Engineer: What is the target, and where is the site?

Analyst: It is the J domain of the chaperone DnaJ from Rhodopseudomonas sp., and the site spans helices and the loop between them. All structures and binding effects here are computational predictions, not experimental measurements.

Engineer: The target sequence is: CYYETLEVERNADDSTLKSAFRKLAMKWHPDRNPGDPQCEIKFKEINEAYEVLKDGDKRAAYDRYG

The starting antibody Fv, numbered sequentially along each chain, is: VH: QVQLVQSGAEVKKPGASVKVSCKASGYTFTDGVIHWVRQAPGQGLEWVGWIFIYLALTFYAQKFRGRVTMTRDTSISTAYMELSRLRSDDTAVYYCARRKDWLRSPSRALDPWGRGTLVTVSS VL: QAVLTQPPSVSGAPGQRVTISCTGSSSNIGAGFSVHWYQQLPGTAPKLLIYENNKRPSGVPDRFSGSKSGTSASLAITGLQAEDEADYYCQSFDSSLKAFVFGGGTQLTVL

In silico complex, binder last:
């Protein structure tokens, strides 16, 4: 679940999504955490979640179909 | 086609600042990461840092921390690099480059590059 | 001193094969970070030639190839042509410096 990936509620507004993504992006960024393969996996997951949830049309589609 | 169009050459005196621009087209600018790399005359490539456009999140090479600031204006799809307290050994061509496939694959390759902006620092 | 070491120059005759080495350390190539290669023709910006060690972007001929082993990488160019005369840079990431790192560059001359 993308909301669980970003550690936010399903009703999070755009400001909440951006703040959560920024915190996680700093925590898991592979350039800041070199040599940690879990970091690369986790960073890809948080970017994928944010790409969908930041876009109103993609978020609406995700909320509908999953 | 992805393009990065950079601002024109600058001549500066020691102690001044310079701000170079990089206008992007052909992709979703806010999803991207822009790197800045410089090349002194007759020398190799030196990484300056990057900016993740959406959040203006930056990461600078240690050598430039305290002197470099990377920003962007998403309304005109333009990234900026400002270098302060210039000295003669900052004379270089400054390139912007797009980080390839960053969101789908955490690649560290740079493609494409802008044509570069010559910054000359002389007294 | 460049973090990644390349020979300053290599040369070859048209049609020949040349290789350009890129030697790193345990904190960069040896730590598993990918190597990317750039071609810089005189007076132009660098162009991505090889990425993720051995992948070619669209438009790069298959006579360019890359490999990585241990702490080193290699760019091979077969069927040398006059237009291959350029500077070539390897690039990786260094975990100790937390930085993108380039080789010092190799000037290829086609004789």
């Amino acid at each position: 679940c993308y909301y669980e990936t970003l550690e936010v509620e399903r009703n999070a507004d755009d400001s909440t999504l951006k703040s959560a993504f920024r915190k996680l992006a700093m925590k898991w960024h592979p350039d800041r955490n070199p040599g940690d393969p879990q970091c690369e996996i986790k960073f890809k997951e948080i970017n994928e979640a944010y790409e969908v949830l930041k876009d109103g049309d993609k978020r609406a589609a995700y909320d509908r179909y999953g | 086609q992805v393009q990065l169009v950079q601002s024109g050459a600058e001549v500066k005196k020691p102690g001044a600042s310079v701000k170079v621009s990089c206008k992007a087209s052909g992709y979703t600018f806010t999803d991207g990461v822009i790197h800045w790399v410089r090349q002194a005359p007759g020398q190799g490539l030196e990484w300056v840092g990057w900016i993740f456009i959406y959040l203006a999140l930056t990461f600078y090479a240690q050598k430039f921390r305290g002197r470099v600031t990377m920003t962007r204006d998403t309304s005109i799809s333009t990234a900026y690099m400002e270098l302060s307290r210039l000295r003669s050994d900052d004379t270089a061509v400054y390139y912007c480059a797009r980080r390839k496939d960053w969101l789908r694959s955490p690649s560290r390759a740079l493609d494409p590059w802008g044509r570069g902006t010559l910054v000359t620092v002389s007294s | 001193q460049a973090v990644l070491t390349q020979p300053p120059s290599v040369s070859g005759a048209p049609g020949q094969r040349v290789t350009i080495s890129c030697t790193g350390s345990s904190s960069n190539i040896g730590a598993g970070f990918s190597v990317h290669w750039y071609q810089q023709l005189p007076g132009t910006a660098p162009k991505l030639l090889i990425y993720e060690n051995n992948k070619r972007p669209s438009g790069v001929p298959d006579r360019f190839s890359g490999s990585k082993s241990g702490t080193s990488a290699s760019l091979a160019i077969t069927g040398l042509q006059a237009e291959d005369e350029a500077d070539y840079y390897c690039q990786s990431f260094d975990s100790s410096l937390k930085a993108f790192v380039f080789g010092g560059g190799t000037q290829l001359t086609v004789l």

Binder residues carry VH or VL, and target residues have no prefix. Each trial is compared with the template, the best design so far. VH Y54 lies against K18, Y50 and K54, hydrogen-bonding to Y50. What's the binding verdict on VH Y54W?

Analyst: Indifferent: no real change is predicted. Tryptophan keeps K18 and Y50 and reaches F21, which may offset losing K54 and the hydrogen bond.

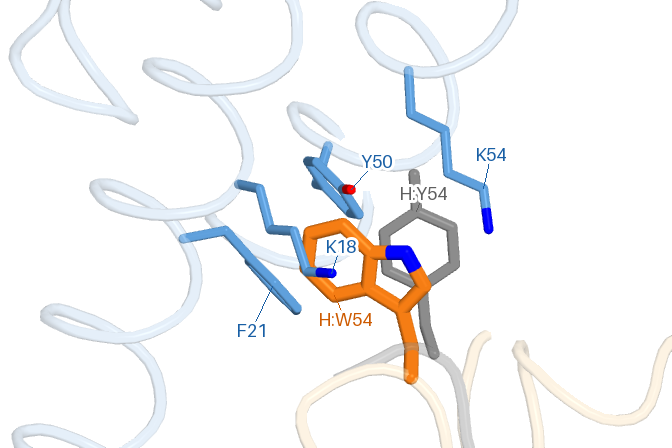
VH Y54W beside K18, F21, Y50 and K54, with the old side chain gray, the new one orange and target residues blue. Dashes in these pictures mark polar contacts in a single prediction; the description keeps to bonds found in a majority of the models.

Engineer: VL S95 touches P34. How would you describe the impact of VL S95F on binding?

Analyst: Negative, by prediction. The variant has no reliable pose, but a large ring may not fit so close to the target loop.

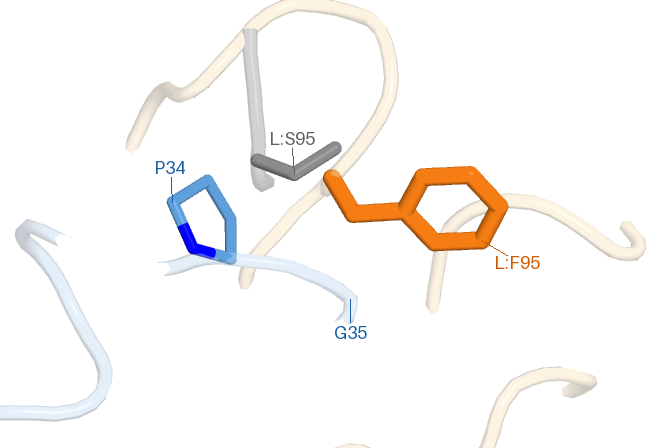
VL S95F with target P34 and G35.

Engineer: VH R108 forms salt bridges with D31 and E40 and hydrogen-bonds to the P30 backbone. Is VH R108N a gain-of-affinity mutation?

Analyst: No, it reduces predicted affinity. Its placement is uncertain, but short, neutral asparagine cannot replace those salt bridges.

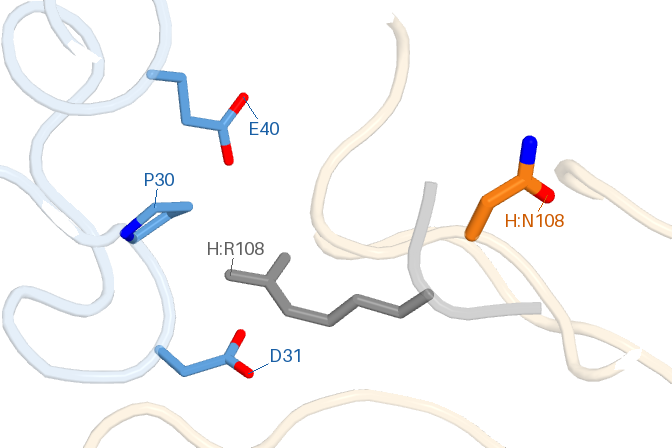
VH R108N laid onto the template's pose, with target P30, D31 and E40.

Engineer: VH V33, in CDR-H1, makes no steady contact. What's the verdict on VH V33Y?

Analyst: Favorable: much stronger predicted binding, and this becomes the template. Tyrosine hydrogen-bonds to H29, apparently spanning a gap that valine cannot. Elsewhere, VH L57 gains A25, VH L103 gains E51 and VL K98 bonds to the R32 backbone, while VH F52 loses F21.

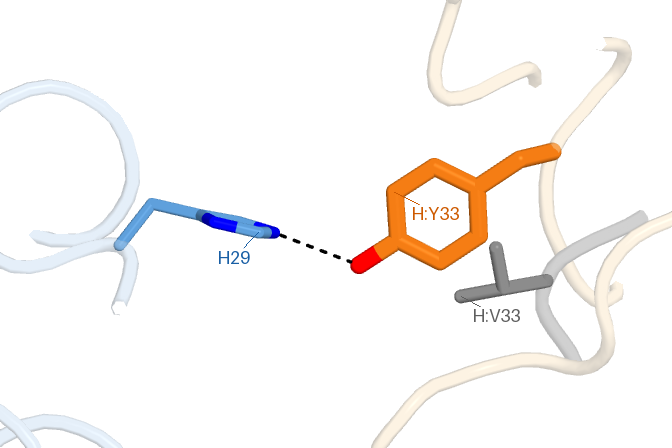
VH V33Y with target H29.

Engineer: VH W102, in CDR-H3, rests on F43 and K44. What impact does VH W102R have?

Analyst: Negligible, the predictions suggest. Arginine finds no lasting partner and VH L103 loses E51, but VH Y54 picks up F21, perhaps compensating.

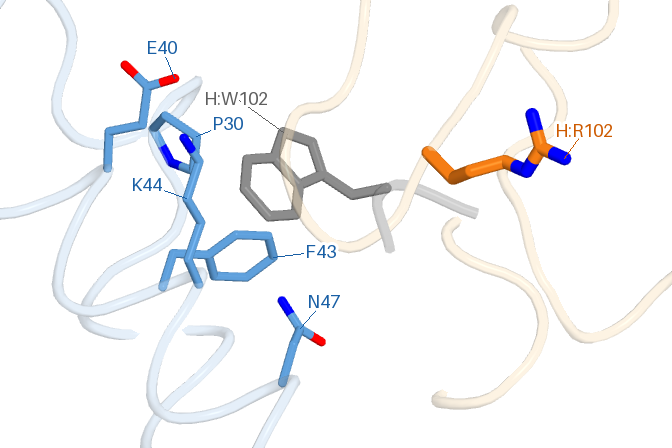
VH W102R with target P30, E40, F43, K44 and N47.

Engineer: VH T58 hydrogen-bonds to R32 through its own backbone. Does VH T58D gain affinity?

Analyst: No, computed affinity is about the same. Aspartate keeps that bond, which presumably depends little on the side chain.

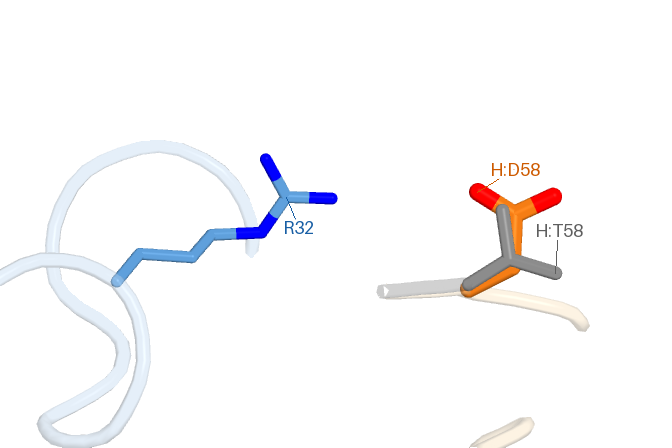
VH T58D with target R32.

Engineer: Back to VH W102, on F43 and K44. What's the verdict on VH W102Q?

Analyst: Indifferent: no real change is expected. Glutamine holds no contact either, and the shifts seen with arginine recur. The tryptophan seems dispensable.

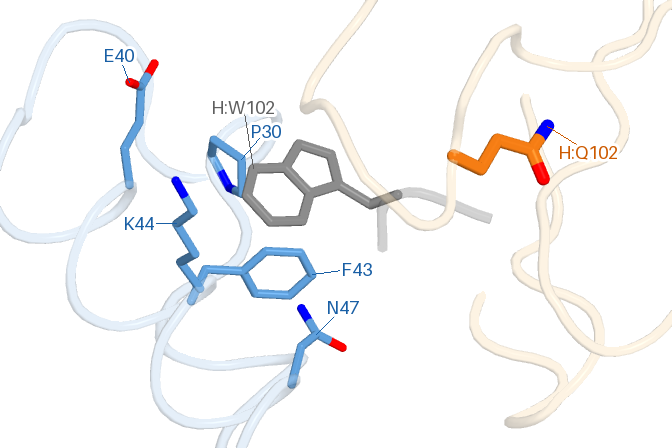
VH W102Q with target P30, E40, F43, K44 and N47.

Engineer: VH L103 touches E51, VL F93 lies against D31 and P34, and VL F100 grazes D31. How do VH L103F, VL F93Y and VL F100I together affect binding?

Analyst: Negligibly, as modelled. VH F103 meets F43 and N47, VL Y93 keeps its packing and bonds to the D31 backbone, and VL I100 loses steady contact. Gains and losses may cancel, but they cannot be separated here.

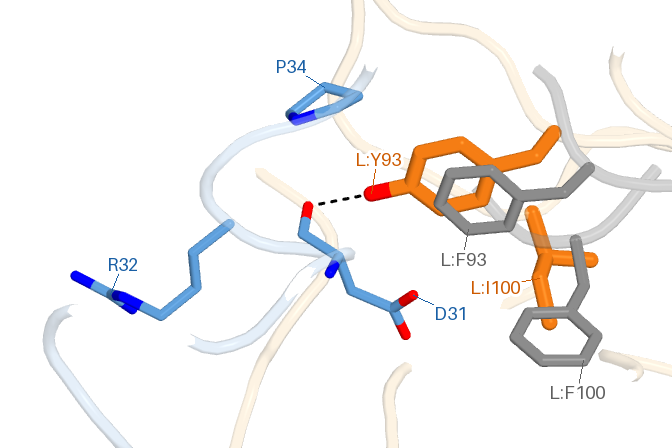
VL F93Y and VL F100I with target D31, R32 and P34.

Engineer: VH F59 sits against D31 and R32. Does VH F59Q improve affinity?

Analyst: No, predicted affinity is essentially unchanged. Glutamine leaves R32 but still touches D31 and bonds to its backbone, plausibly an even trade. VH Y54 also gains F21, and VH W102 gains E40.

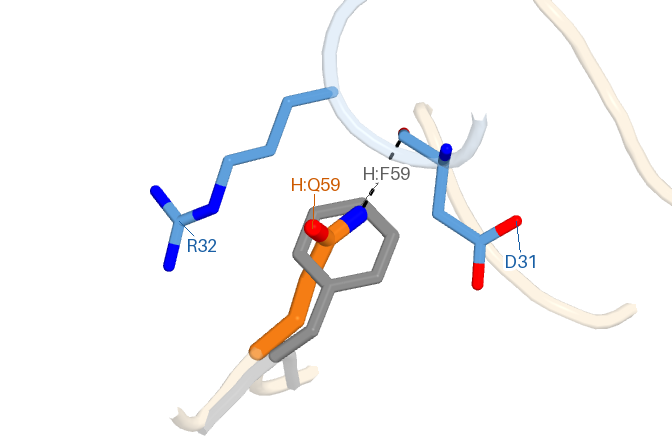
VH F59Q with target D31 and R32.

Engineer: VH Y33 hydrogen-bonds to H29. What's the verdict on VH Y33Q?

Analyst: Unfavorable: far weaker predicted binding, with no dependable pose. Glutamine can also hydrogen-bond, so tyrosine's reach and rigid ring probably matter.

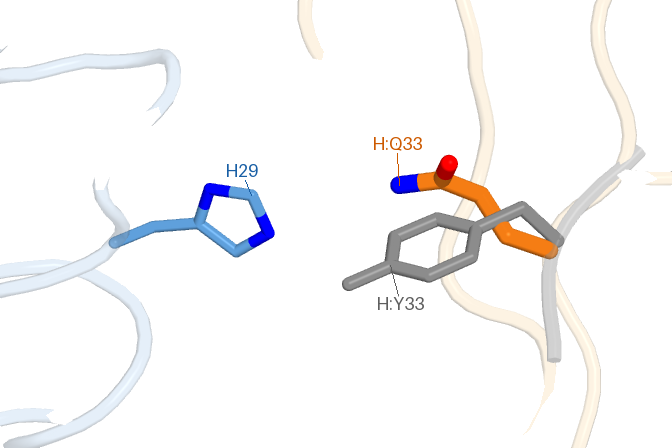
VH Y33Q laid onto the template's pose, with target H29.

Engineer: VH L57, in CDR-H2, nestles against A25 and M26. How would you describe the impact of VH L57N?

Analyst: Strongly negative, by prediction. The new contacts are uncertain, but a polar amide likely suits this nonpolar patch poorly.

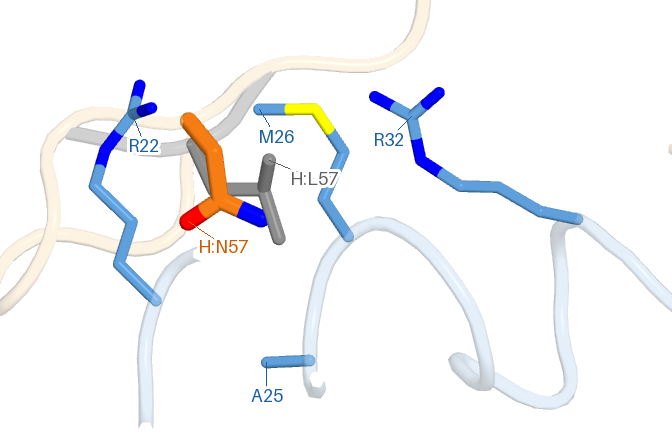
VH L57N laid onto the template's pose, with target R22, A25, M26 and R32.

Engineer: VH L55 contacts K18, F21 and R22, and its backbone bonds to R22. Is VH L55E a gain-of-affinity mutation?

Analyst: No, computed affinity falls sharply, and no clear pose emerges. Despite the nearby positive charges, this spot seems to need a hydrophobic group against the F21 ring and the aliphatic stems of K18 and R22.

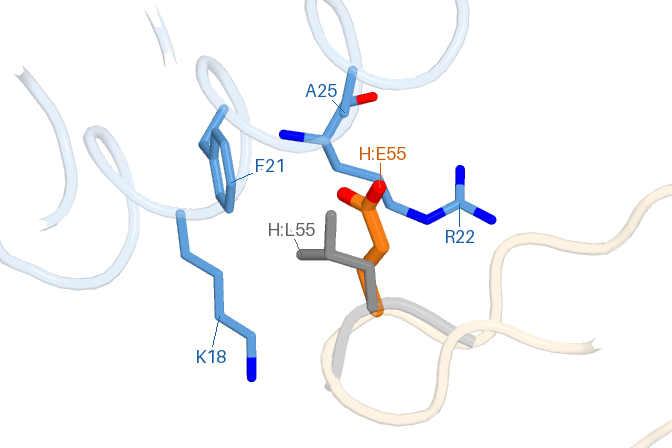
VH L55E laid onto the template's pose, with target K18, F21, R22 and A25.

Engineer: VH R99 forms a salt bridge with D31. What's the verdict on VH R99Y?

Analyst: Unfavorable: much weaker binding is expected. The variant cannot be placed confidently, but tyrosine probably deprives an enclosed D31 of a needed countercharge.

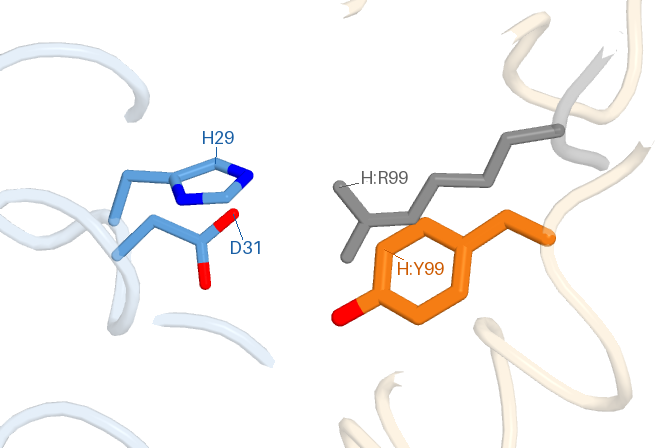
VH R99Y with target H29 and D31.

Engineer: VL F100, in CDR-L3, only brushes D31. What impact does VL F100K have?

Analyst: Negative, as modelled. Lysine forms no lasting contact, even with D31, although VH W102 gains F21 and N47. The contacts don't explain the drop. Since isoleucine is tolerated here in combination, the position may prefer nonpolar side chains.

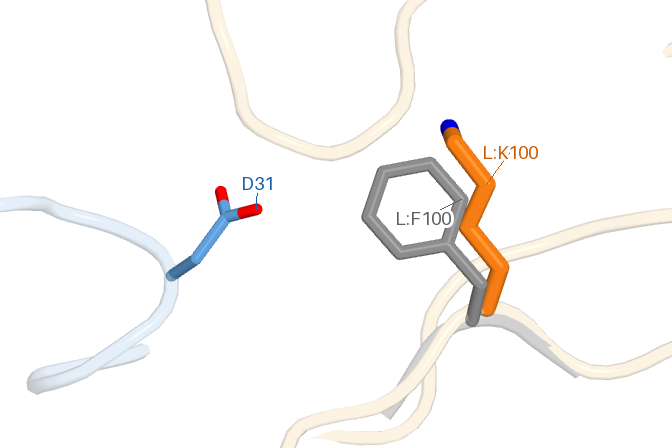
VL F100K with target D31.

Engineer: VL F93 lies against D31 and P34. Does VL F93N raise affinity?

Analyst: No, predicted affinity stays about level. Asparagine loses those contacts and VL K98 loses its bond to R32, while VL F100 settles against D31. The ring at VL 93 appears optional.

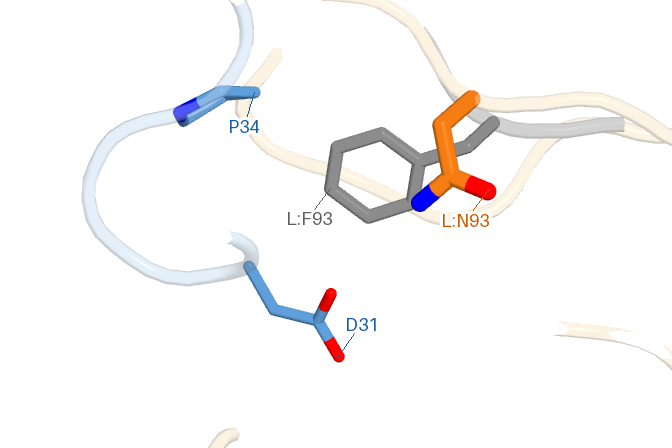
VL F93N with target D31 and P34.

Engineer: VH D101, in CDR-H3, has no steady target contact. What's the verdict on VH D101S?

Analyst: Favorable: stronger predicted binding, so it joins VH Y33 in the template. Serine has no steady contact either, though VH W102 gains E40. The effect looks indirect, perhaps through loop shape or reduced repulsion from the target's acidic residues.

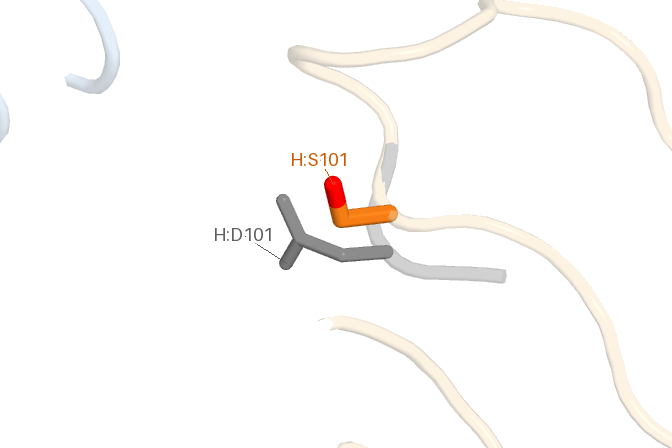
VH D101S, with no target residue close enough to draw.

Engineer: VH F52 now lacks steady contact, VH A56 grazes R22, and VL F93 touches D31 and P34. How do VH F52W, VH A56D and VL F93M together affect binding?

Analyst: Positively, by prediction, and all three are carried forward. VH W52 fits against F21, A25, H29 and F43, the VH D56 backbone bonds to R22, and VL M93 keeps D31 and P34. Elsewhere, the VH Y54 backbone bonds to K18, VL F33 gains G35 and VL F100 closes on D31, while VH W102 loses E40 and VL K98 loses its R32 bond. The larger ring may fill a hollow, but no mutation is tested alone, so none can take the credit.

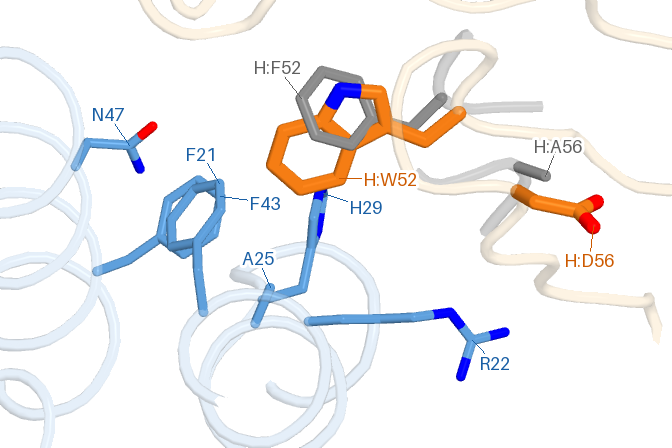
VH F52W and VH A56D with target F21, R22, A25, H29, F43 and N47.

Engineer: Which design is best overall?

Analyst: The one carrying VH V33Y, VH F52W, VH A56D, VH D101S and VL F93M. Its predicted binding is far better than the start's, and its interface is modelled with confidence. Its sequence is: VH: QVQLVQSGAEVKKPGASVKVSCKASGYTFTDGYIHWVRQAPGQGLEWVGWIWIYLDLTFYAQKFRGRVTMTRDTSISTAYMELSRLRSDDTAVYYCARRKSWLRSPSRALDPWGRGTLVTVSS VL: QAVLTQPPSVSGAPGQRVTISCTGSSSNIGAGFSVHWYQQLPGTAPKLLIYENNKRPSGVPDRFSGSKSGTSASLAITGLQAEDEADYYCQSMDSSLKAFVFGGGTQLTVL

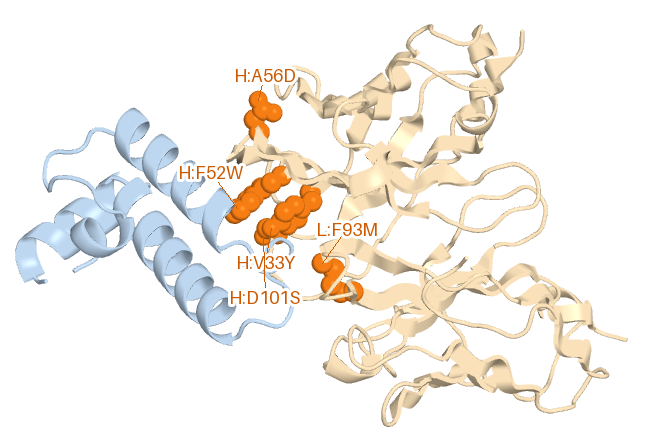
The whole final complex, target pale blue and binder pale orange, with side chains that differ from the start as orange spheres.

Engineer: What does this target want from a binder?

Analyst: At the target loop, the predictions favor tyrosine at VH 33 to reach H29, and arginines at VH 99 and VH 108 to pair with D31. Along the helix from K18 to M26, they favor hydrophobic leucines at VH 55 and VH 57. They also prefer serine to aspartate at VH 101, and favor VH W52, VH D56 and VL M93 as a set.

VH 54, VH 58, VH 59, VH 102 and VL 93 tolerate the replacements tried. The predictions argue against shortening VH Y33, removing either arginine, making either leucine polar or charged, adding a bulky ring at VL 95, or placing lysine at VL 100.